A helical minibinder against ribosomal protein uL5

The binder covers one face of the beta sheet of large ribosomal subunit protein uL5, together with the loops around it. The sheet offers a patch of aliphatic side chains, bordered by polar and charged groups and exposed backbone.

Target sequence: MADQAYEPRLKTEYRERIRKSLKDRFGYSNEMQIPKLEKIVINMGVGEAVADSKKIQSAMADLAKIAGQKPVSTKARTSIAGFKLREGMTVGCKVTLRKDRMYEFLDRLITIALPRVKDFRGLKPTSFDGRGNYAMGLKEHIVFPEINYDQIDQIWGMDIIVTTTAKTDDEARELLKEFQFPFVQQ

Starting binder, 65 residues: PTVKEVAMNILAGAPEEEIKRSLEEFNAKELKHLYNMVQAGESHQAEKMEALVKKYLIKREKEEQ

Backbone model:
Amino acid sequence: MADQAYEPRLKTEYRERIRKSLKDRFGYSNEMQIPKLEKIVINMGVGEAVADSKKIQSAMADLAKIAGQKPVSTKARTSIAGFKLREGMTVGCKVTLRKDRMYEFLDRLITIALPRVKDFRGLKPTSFDGRGNYAMGLKEHIVFPEINYDQIDQIWGMDIIVTTTAKTDDEARELLKEFQFPFVQQ
Amino acid sequence: PTVKEVAMNILAGAPEEEIKRSLEEFNAKELKHLYNMVQAGESHQAEKMEALVKKYLIKREKEEQ
Repeated sequence: MADQAYEPRLKTEYRERIRKSLKDRFGYSNEMQIPKLEKIVINMGVGEAVADSKKIQSAMADLAKIAGQKPVSTKARTSIAGFKLREGMTVGCKVTLRKDRMYEFLDRLITIALPRVKDFRGLKPTSFDGRGNYAMGLKEHIVFPEINYDQIDQIWGMDIIVTTTAKTDDEARELLKEFQFPFVQQ
Repeated sequence: PTVKEVAMNILAGAPEEEIKRSLEEFNAKELKHLYNMVQAGESHQAEKMEALVKKYLIKREKEEQ
């Protein structure tokens, strides 16, 4: 029967286990202090593809499949009194994932995409901004199961920023470790 | 601007001149964090901007020594 409420696996893991683990590890007294994921931004830079708008549209279509949400183009705007017409601008696309879609993407990233990365040795544990936000990249978007290698126009690289509510990088790193981010040892 | 905001702008393809203005406002510690985030990127934009951020980091480290 379709009466059962759906919840992403990692959202359940956070609520039922990870919050408690972080509270015990860092000694938080206030539930609001416990770090959580805020959003994930995925960027696919197409480079200098202004003369080839078909590649931009192809990249946006692929990102939409991966994210389950329509992306927006990037660098398409210069504010000149309401004009948005551009030539020669570098264009890419991005999507911001929150709530359930964020957790679903993260699960696919960790359990399916990262294991498919050629020669994957782990994520850098130092790619934080000093405020608990993490950056990583993938050379090939085809590591995601939503992308069929035989049907794509081109293989695109992806950049992913994970934004958290943590105040420090150490707290953010432990949060991501609890989600099973495969950081390089030391 | 924060390191995260500038990193997002770099990866999203913001104009180089806008990025340069932001980099002028960062100290060496902030530039090092920014460099780490941009270096982790794999997009064409990330590769393009890594050298720029590294240049500012090296310059700022000398100024603060």

Binder helices 1 and 3 lie over target Val41, Ala135 and Ile161, while the loop after helix 3 meets target Gly137, Lys139 and Asp159. All structures and effects on binding described here are computed, not measured. Each mutant is made from the running best, initially the starting binder, and compared with it.

1. M37F is predicted to weaken binding. Binder Met37, in helix 3, rests against target Phe128, Asp129 and Ala135, and the mutant cannot be placed reliably on the target. A rigid ring may not fit where a flexible methionine does.

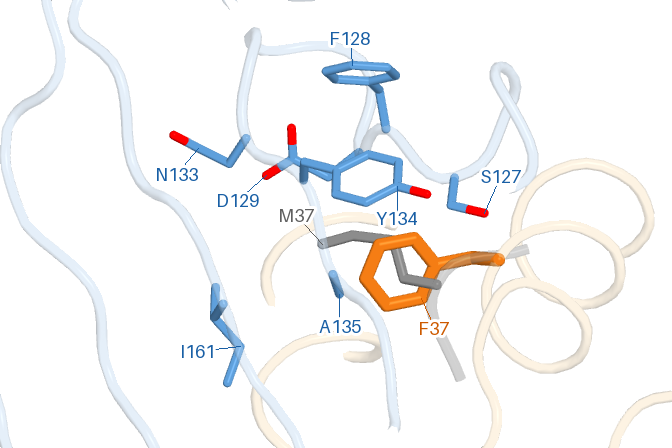
M37F, with the old side chain in gray, the new in orange, and target residues including Phe128, Asp129 and Ala135 in blue. These views use one predicted model apiece and draw its polar contacts as dashes; some don't hold up in repeat predictions, and the text doesn't count them.

2. A12S with S43Y is expected to be detrimental to binding. Binder Ala12 touches target Thr74 and hydrogen-bonds to it through the backbone, while binder Ser43 hydrogen-bonds to target Asp159. No convincing complex emerges. Tyrosine may be too large for the serine's place, but either substitution could be responsible.

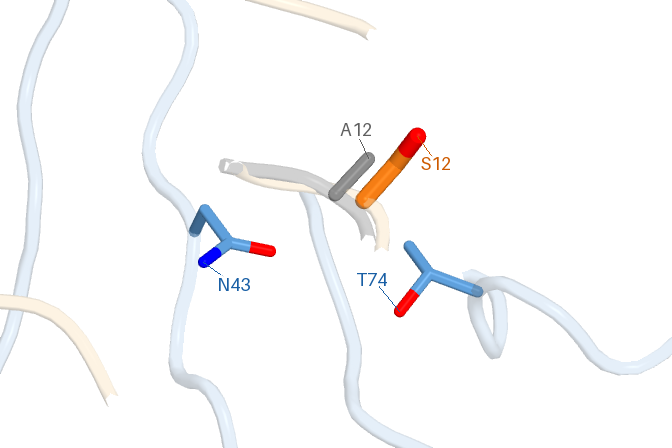
A12S, overlaid on the earlier pose, with target Asn43 and Thr74.

3. The G13E mutant is predicted to bind worse. Binder Gly13, in the loop after helix 1, only grazes target Lys75, and the mutant's placement is uncertain. The loop may need glycine's small size or backbone freedom.

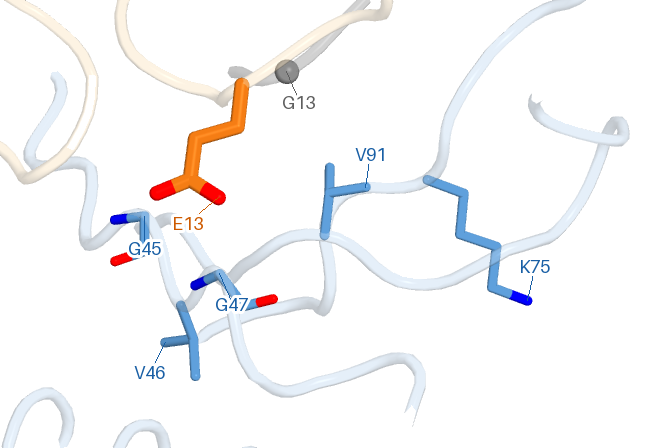
G13E with target Val46, Lys75 and Val91.

4. L11W with M37I weakens predicted binding. Binder Leu11, in helix 1, lies against target Asp159 and Ile161, near the patch under binder Met37. The mutant has no dependable pose. A bulky indole or a beta-branched isoleucine could each disturb this central packing.

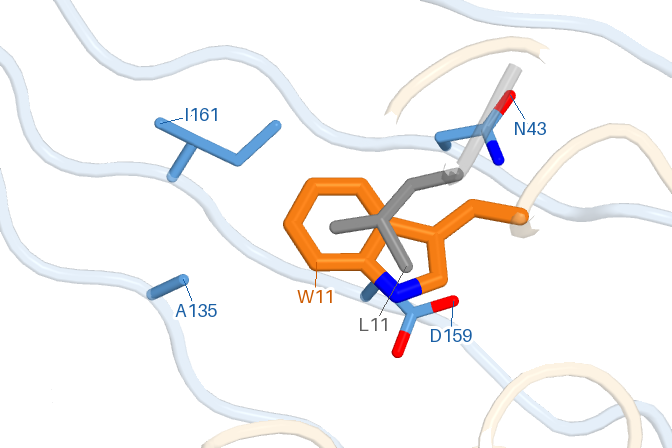
L11W with target Asn43, Ala135, Asp159 and Ile161.

5. Q39K with S43T is expected to be beneficial for binding. In the binder's loop, Thr43 keeps serine's hydrogen bonds to target Asp159 and adds packing against target Met158 and Asp159, presumably through its extra methyl. In helix 3, Gln39 hardly reaches target Lys124, and its replacement puts a like charge nearby. Threonine is thus the more plausible contributor, though it is not tested alone. Both substitutions carry forward.

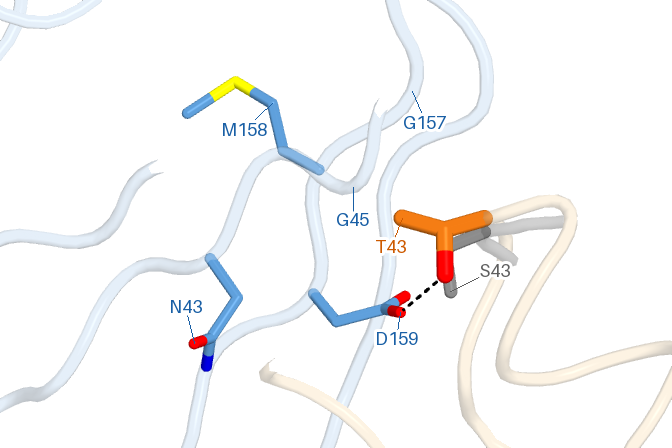
S43T with target Gly157, Met158 and Asp159.

6. The N36E mutant is predicted to bind much worse than the running best. Binder Asn36, in helix 3, just brushes target Thr126 and Ser127, and no trustworthy complex is obtained with glutamate. Such light contact does not explain so large a loss.

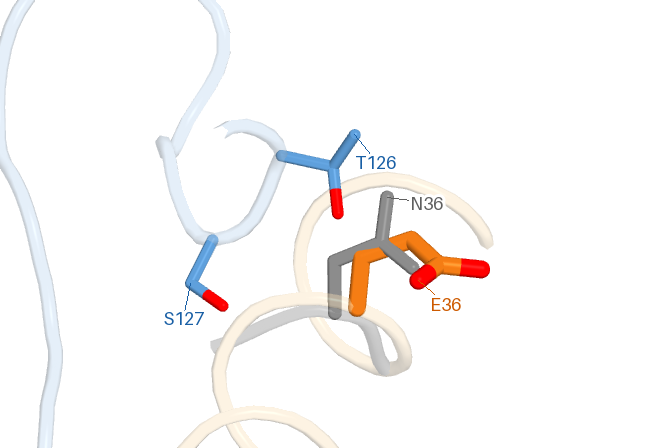
N36E, overlaid on the earlier pose, with target Thr126 and Ser127.

7. K32R is computed to weaken binding greatly. Binder Lys32, also in helix 3, has no persistent contact with the target, and the mutant's position is unresolved. The charge is conserved, and the contacts offer no explanation.

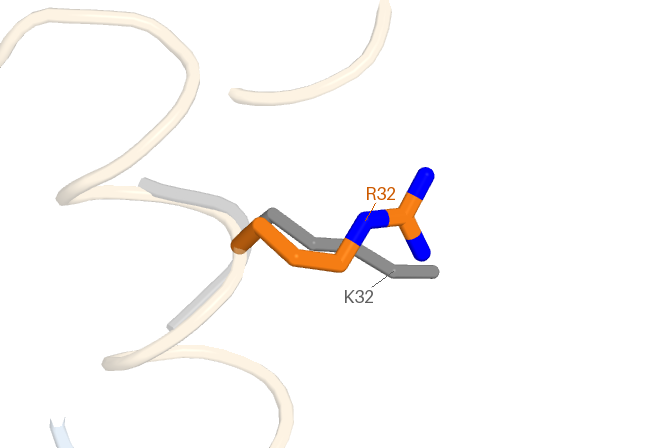
K32R, with no target residue close enough to be drawn.

8. E16V with A46Y is expected to be very detrimental to binding. Binder Glu16, in helix 2, makes no lasting contact, and Ala46, in helix 4, only skims target Asp159. Tyrosine might crowd that region, but without a reliable pose this is conjecture, and the valine may also matter.

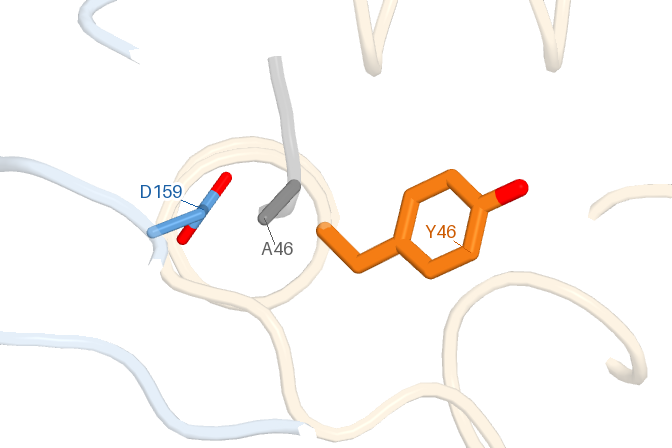
A46Y with target Asp159.

9. The K4L mutant is predicted to bind much better. In helix 1, Lys4 leans on target Asn133. Leucine keeps that contact and reaches target Thr163, while binder Met8 regains its packing against target Val41. A compact, uncharged side chain seems to suit this part of the sheet, where it can pack without the cost of desolvating a charge. K4L joins the running best.

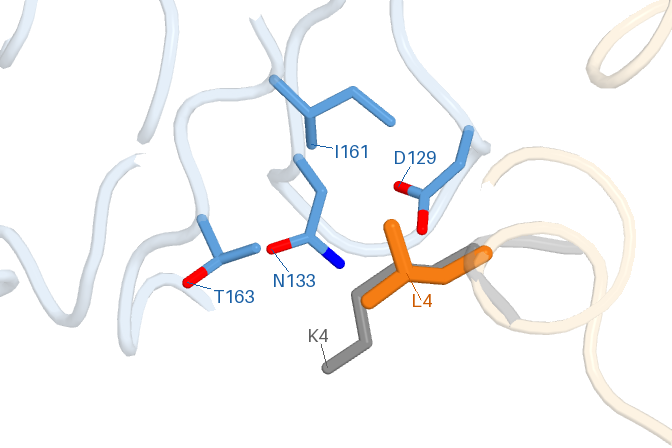
K4L with target Asn133, Ile161 and Thr163.

10. L4F with L11I sharply weakens predicted binding. Binder Phe4 still meets target Asn133 but trades Thr163 for Ile161. Binder Ile11 stays against target Asn43, adding a backbone hydrogen bond, but loses leucine's packing on target Asp159 and Ile161. Hydrogen bonds elsewhere are both gained and lost. Both new residues are hydrophobic, which suggests that shape matters on this sheet.

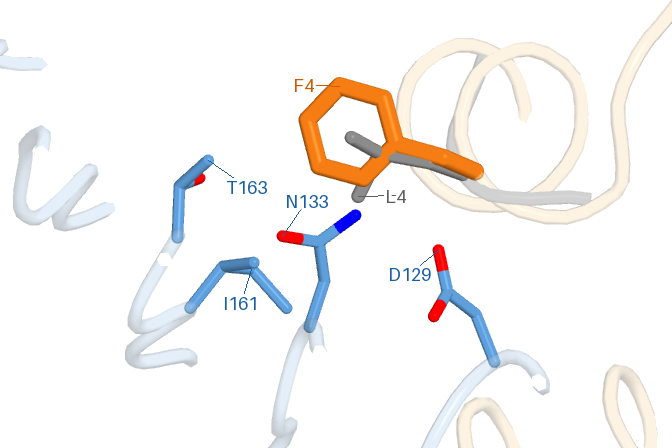
L4F with target Asn133, Ile161 and Thr163.

11. H33I with A40S is computed to be strongly detrimental to binding. In helix 3, Ile33 still touches target Asp129 but lacks histidine's contact with target Gly130 and its hydrogen bond to the Phe128 backbone. Binder Val3 also leaves target Asp129. Binder Ser40 keeps alanine's contacts with target Ala135 and Gly137 and adds a hydrogen bond to Ser127, which apparently does not compensate.

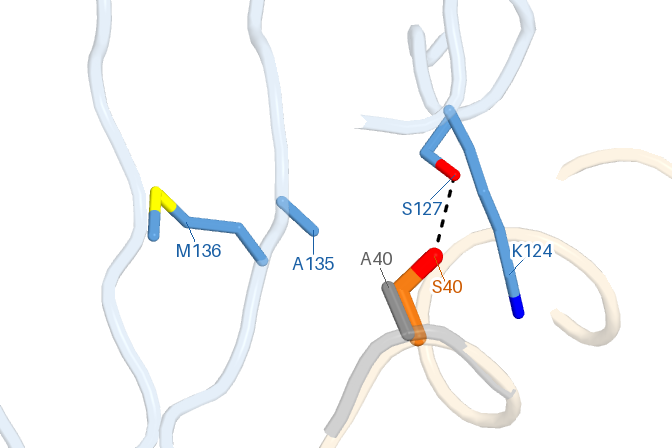
A40S with target Ser127, Ala135 and Met136.

12. The mutant carrying G13W and A46Y is predicted to bind far worse. In the running best, Gly13 has no stable contact and Ala46 scarcely meets target Asp159. The mutant finds no well-defined orientation. Both positions have now appeared in other unfavorable mutants, so either may lack room for a large side chain.

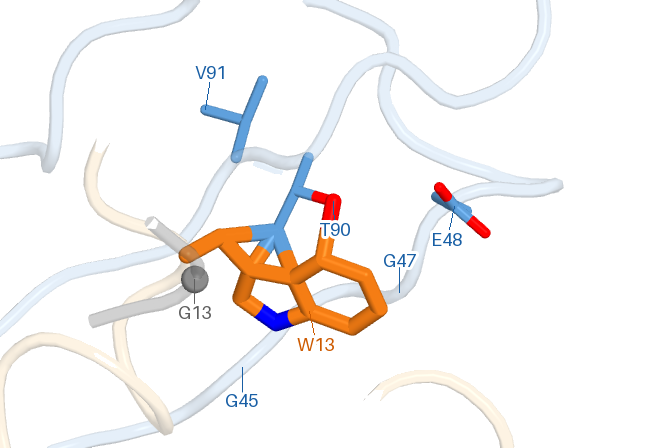
G13W with target Gly47, Glu48, Thr90 and Val91.

13. G13M with E42K is expected to weaken binding severely. Binder Glu42 lies along target Gly137, Leu138 and Lys139 and forms a salt bridge with that lysine. The mutant cannot be positioned with confidence. Charge reversal would plausibly turn attraction into repulsion, though losing binder Gly13 may contribute too.

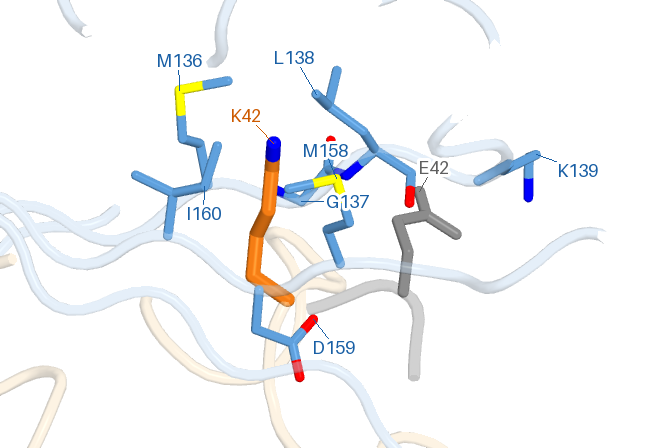
E42K, overlaid on the earlier pose, with target Gly137, Leu138, Lys139 and Asp159.

14. E18S with M37T is predicted to be very harmful to binding. Binder Glu18, in helix 2, has no regular partner on the target, so suspicion falls on the loss of Met37. Threonine may be too short and polar to span target Phe128, Asp129 and Ala135, although there is no credible pose to confirm it.

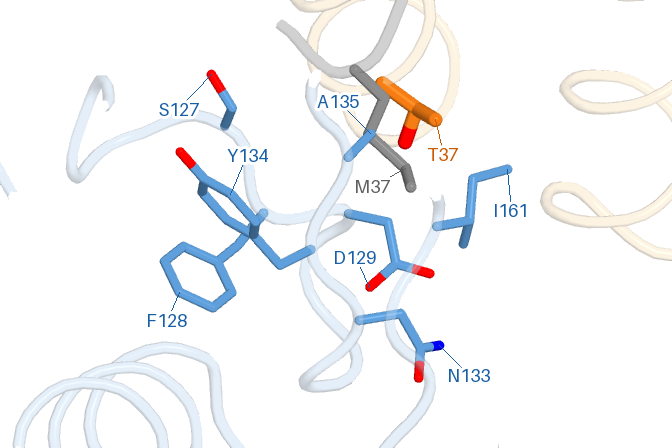
M37T with target Phe128, Asp129 and Ala135.

15. Relative to the running best, the mutant with R21F and T43K is expected to bind much worse. Binder position 21, in helix 2, holds no contact before or after. Binder Lys43 gives up threonine's packing and its hydrogen bonds to target Asp159, and helix 1 loses packing on target Val41 and Asn43, despite new contacts elsewhere. A nearby aspartate does not guarantee a salt bridge, and this site appears to prefer a short hydroxyl side chain.

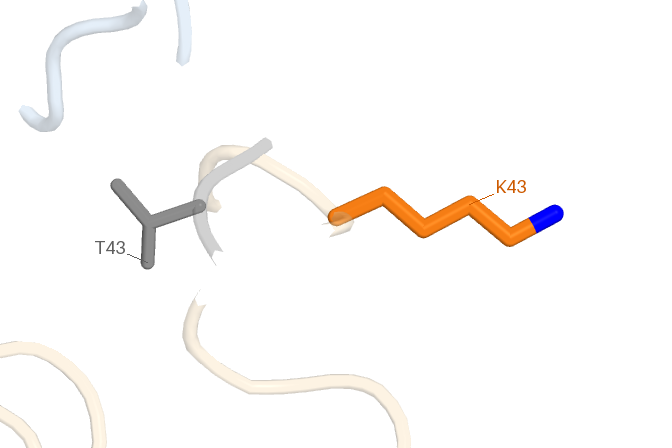
T43K, with the old binder overlaid on the new pose and no target residue near enough to be drawn.

16. V3K with E42W greatly weakens modelled binding. Binder Val3, early in helix 1, sits against target Asp129, and tryptophan cannot reproduce the salt bridge from binder Glu42 to target Lys139. The mutant's binding mode is uncertain, and the two effects cannot be separated.

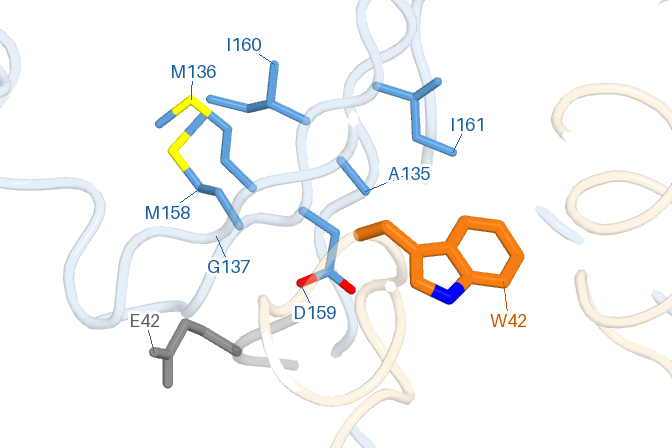
E42W, overlaid on the earlier pose, with target Gly137, Met158 and Asp159.

17. A12E is computed to be detrimental to binding. At the end of helix 1, Glu12 keeps alanine's contact with target Thr74 and gains a salt bridge to target Lys94. Neighboring binder Leu11 exchanges its packing on target Asn43 for a backbone hydrogen bond. The ion pair may not repay that shift and the cost of desolvating a carboxylate.

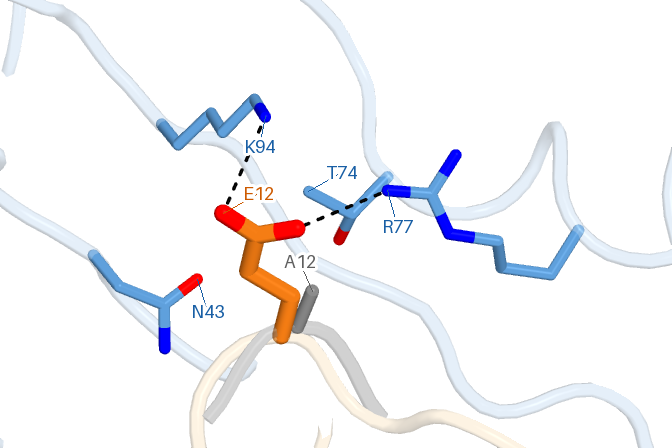
A12E with target Asn43, Thr74, Arg77 and Lys94.

18. The mutant carrying R21K and Q45R is predicted to bind better. In helix 4, Gln45 hydrogen-bonds to the backbone of target Val91. Arginine instead bonds to target Thr90 and lies against target Val46, as suits a long side chain with a polar tip. Binder Thr43 gains contact with target Gly157, while binder Leu11, His33 and His44 give up some contacts. Binder position 21 still makes no steady contact, so Arg45 is the likelier cause, though it is not isolated. Both substitutions are kept.

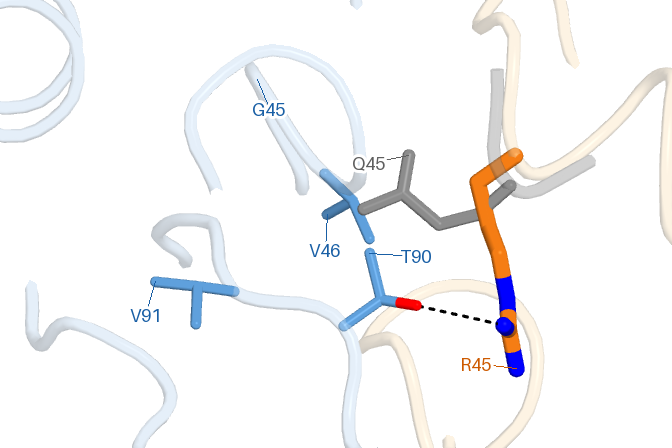
Q45R with target Val46, Thr90 and Val91.

The best design overall carries K4L, R21K, Q39K, S43T and Q45R, and is predicted to bind far better than the start, with a confidently modelled interface.

Final sequence: PTVLEVAMNILAGAPEEEIKKSLEEFNAKELKHLYNMVKAGETHRAEKMEALVKKYLIKREKEEQ

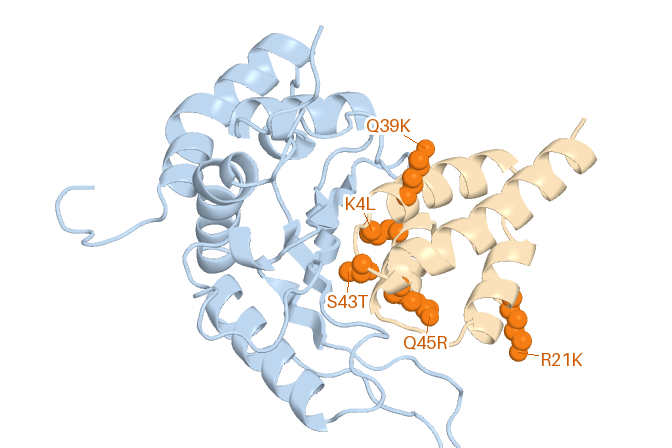
The whole final complex, with the target in pale blue, the binder in pale orange, and side chains that differ from the start as orange spheres.

Over the target's sheet, the predictions favor nonaromatic, hydrophobic binder side chains: Leu4 against target Asn133 and Thr163, Met8 and Leu11 against target Ile161, and Met37 and Ala40 against target Ala135. Around that core they favor specific polar partners. Binder Glu42 pairs with target Lys139, Thr43 both packs and hydrogen-bonds at target Asp159, His33 covers target Asp129 and Gly130, and Arg45 reaches target Val46 and Thr90.

The predictions disfavor aromatic residues at binder positions 4, 11, 37, 43 and 46, lysine at 43, loss of the acid at 42, and larger residues in place of Ala12 or Gly13, although much of this evidence comes from paired substitutions. They also favor keeping binder Lys32 and Asn36, despite how little these touch the target. An added hydrogen bond or salt bridge does not by itself ensure better predicted binding, so each should be weighed against the packing it displaces.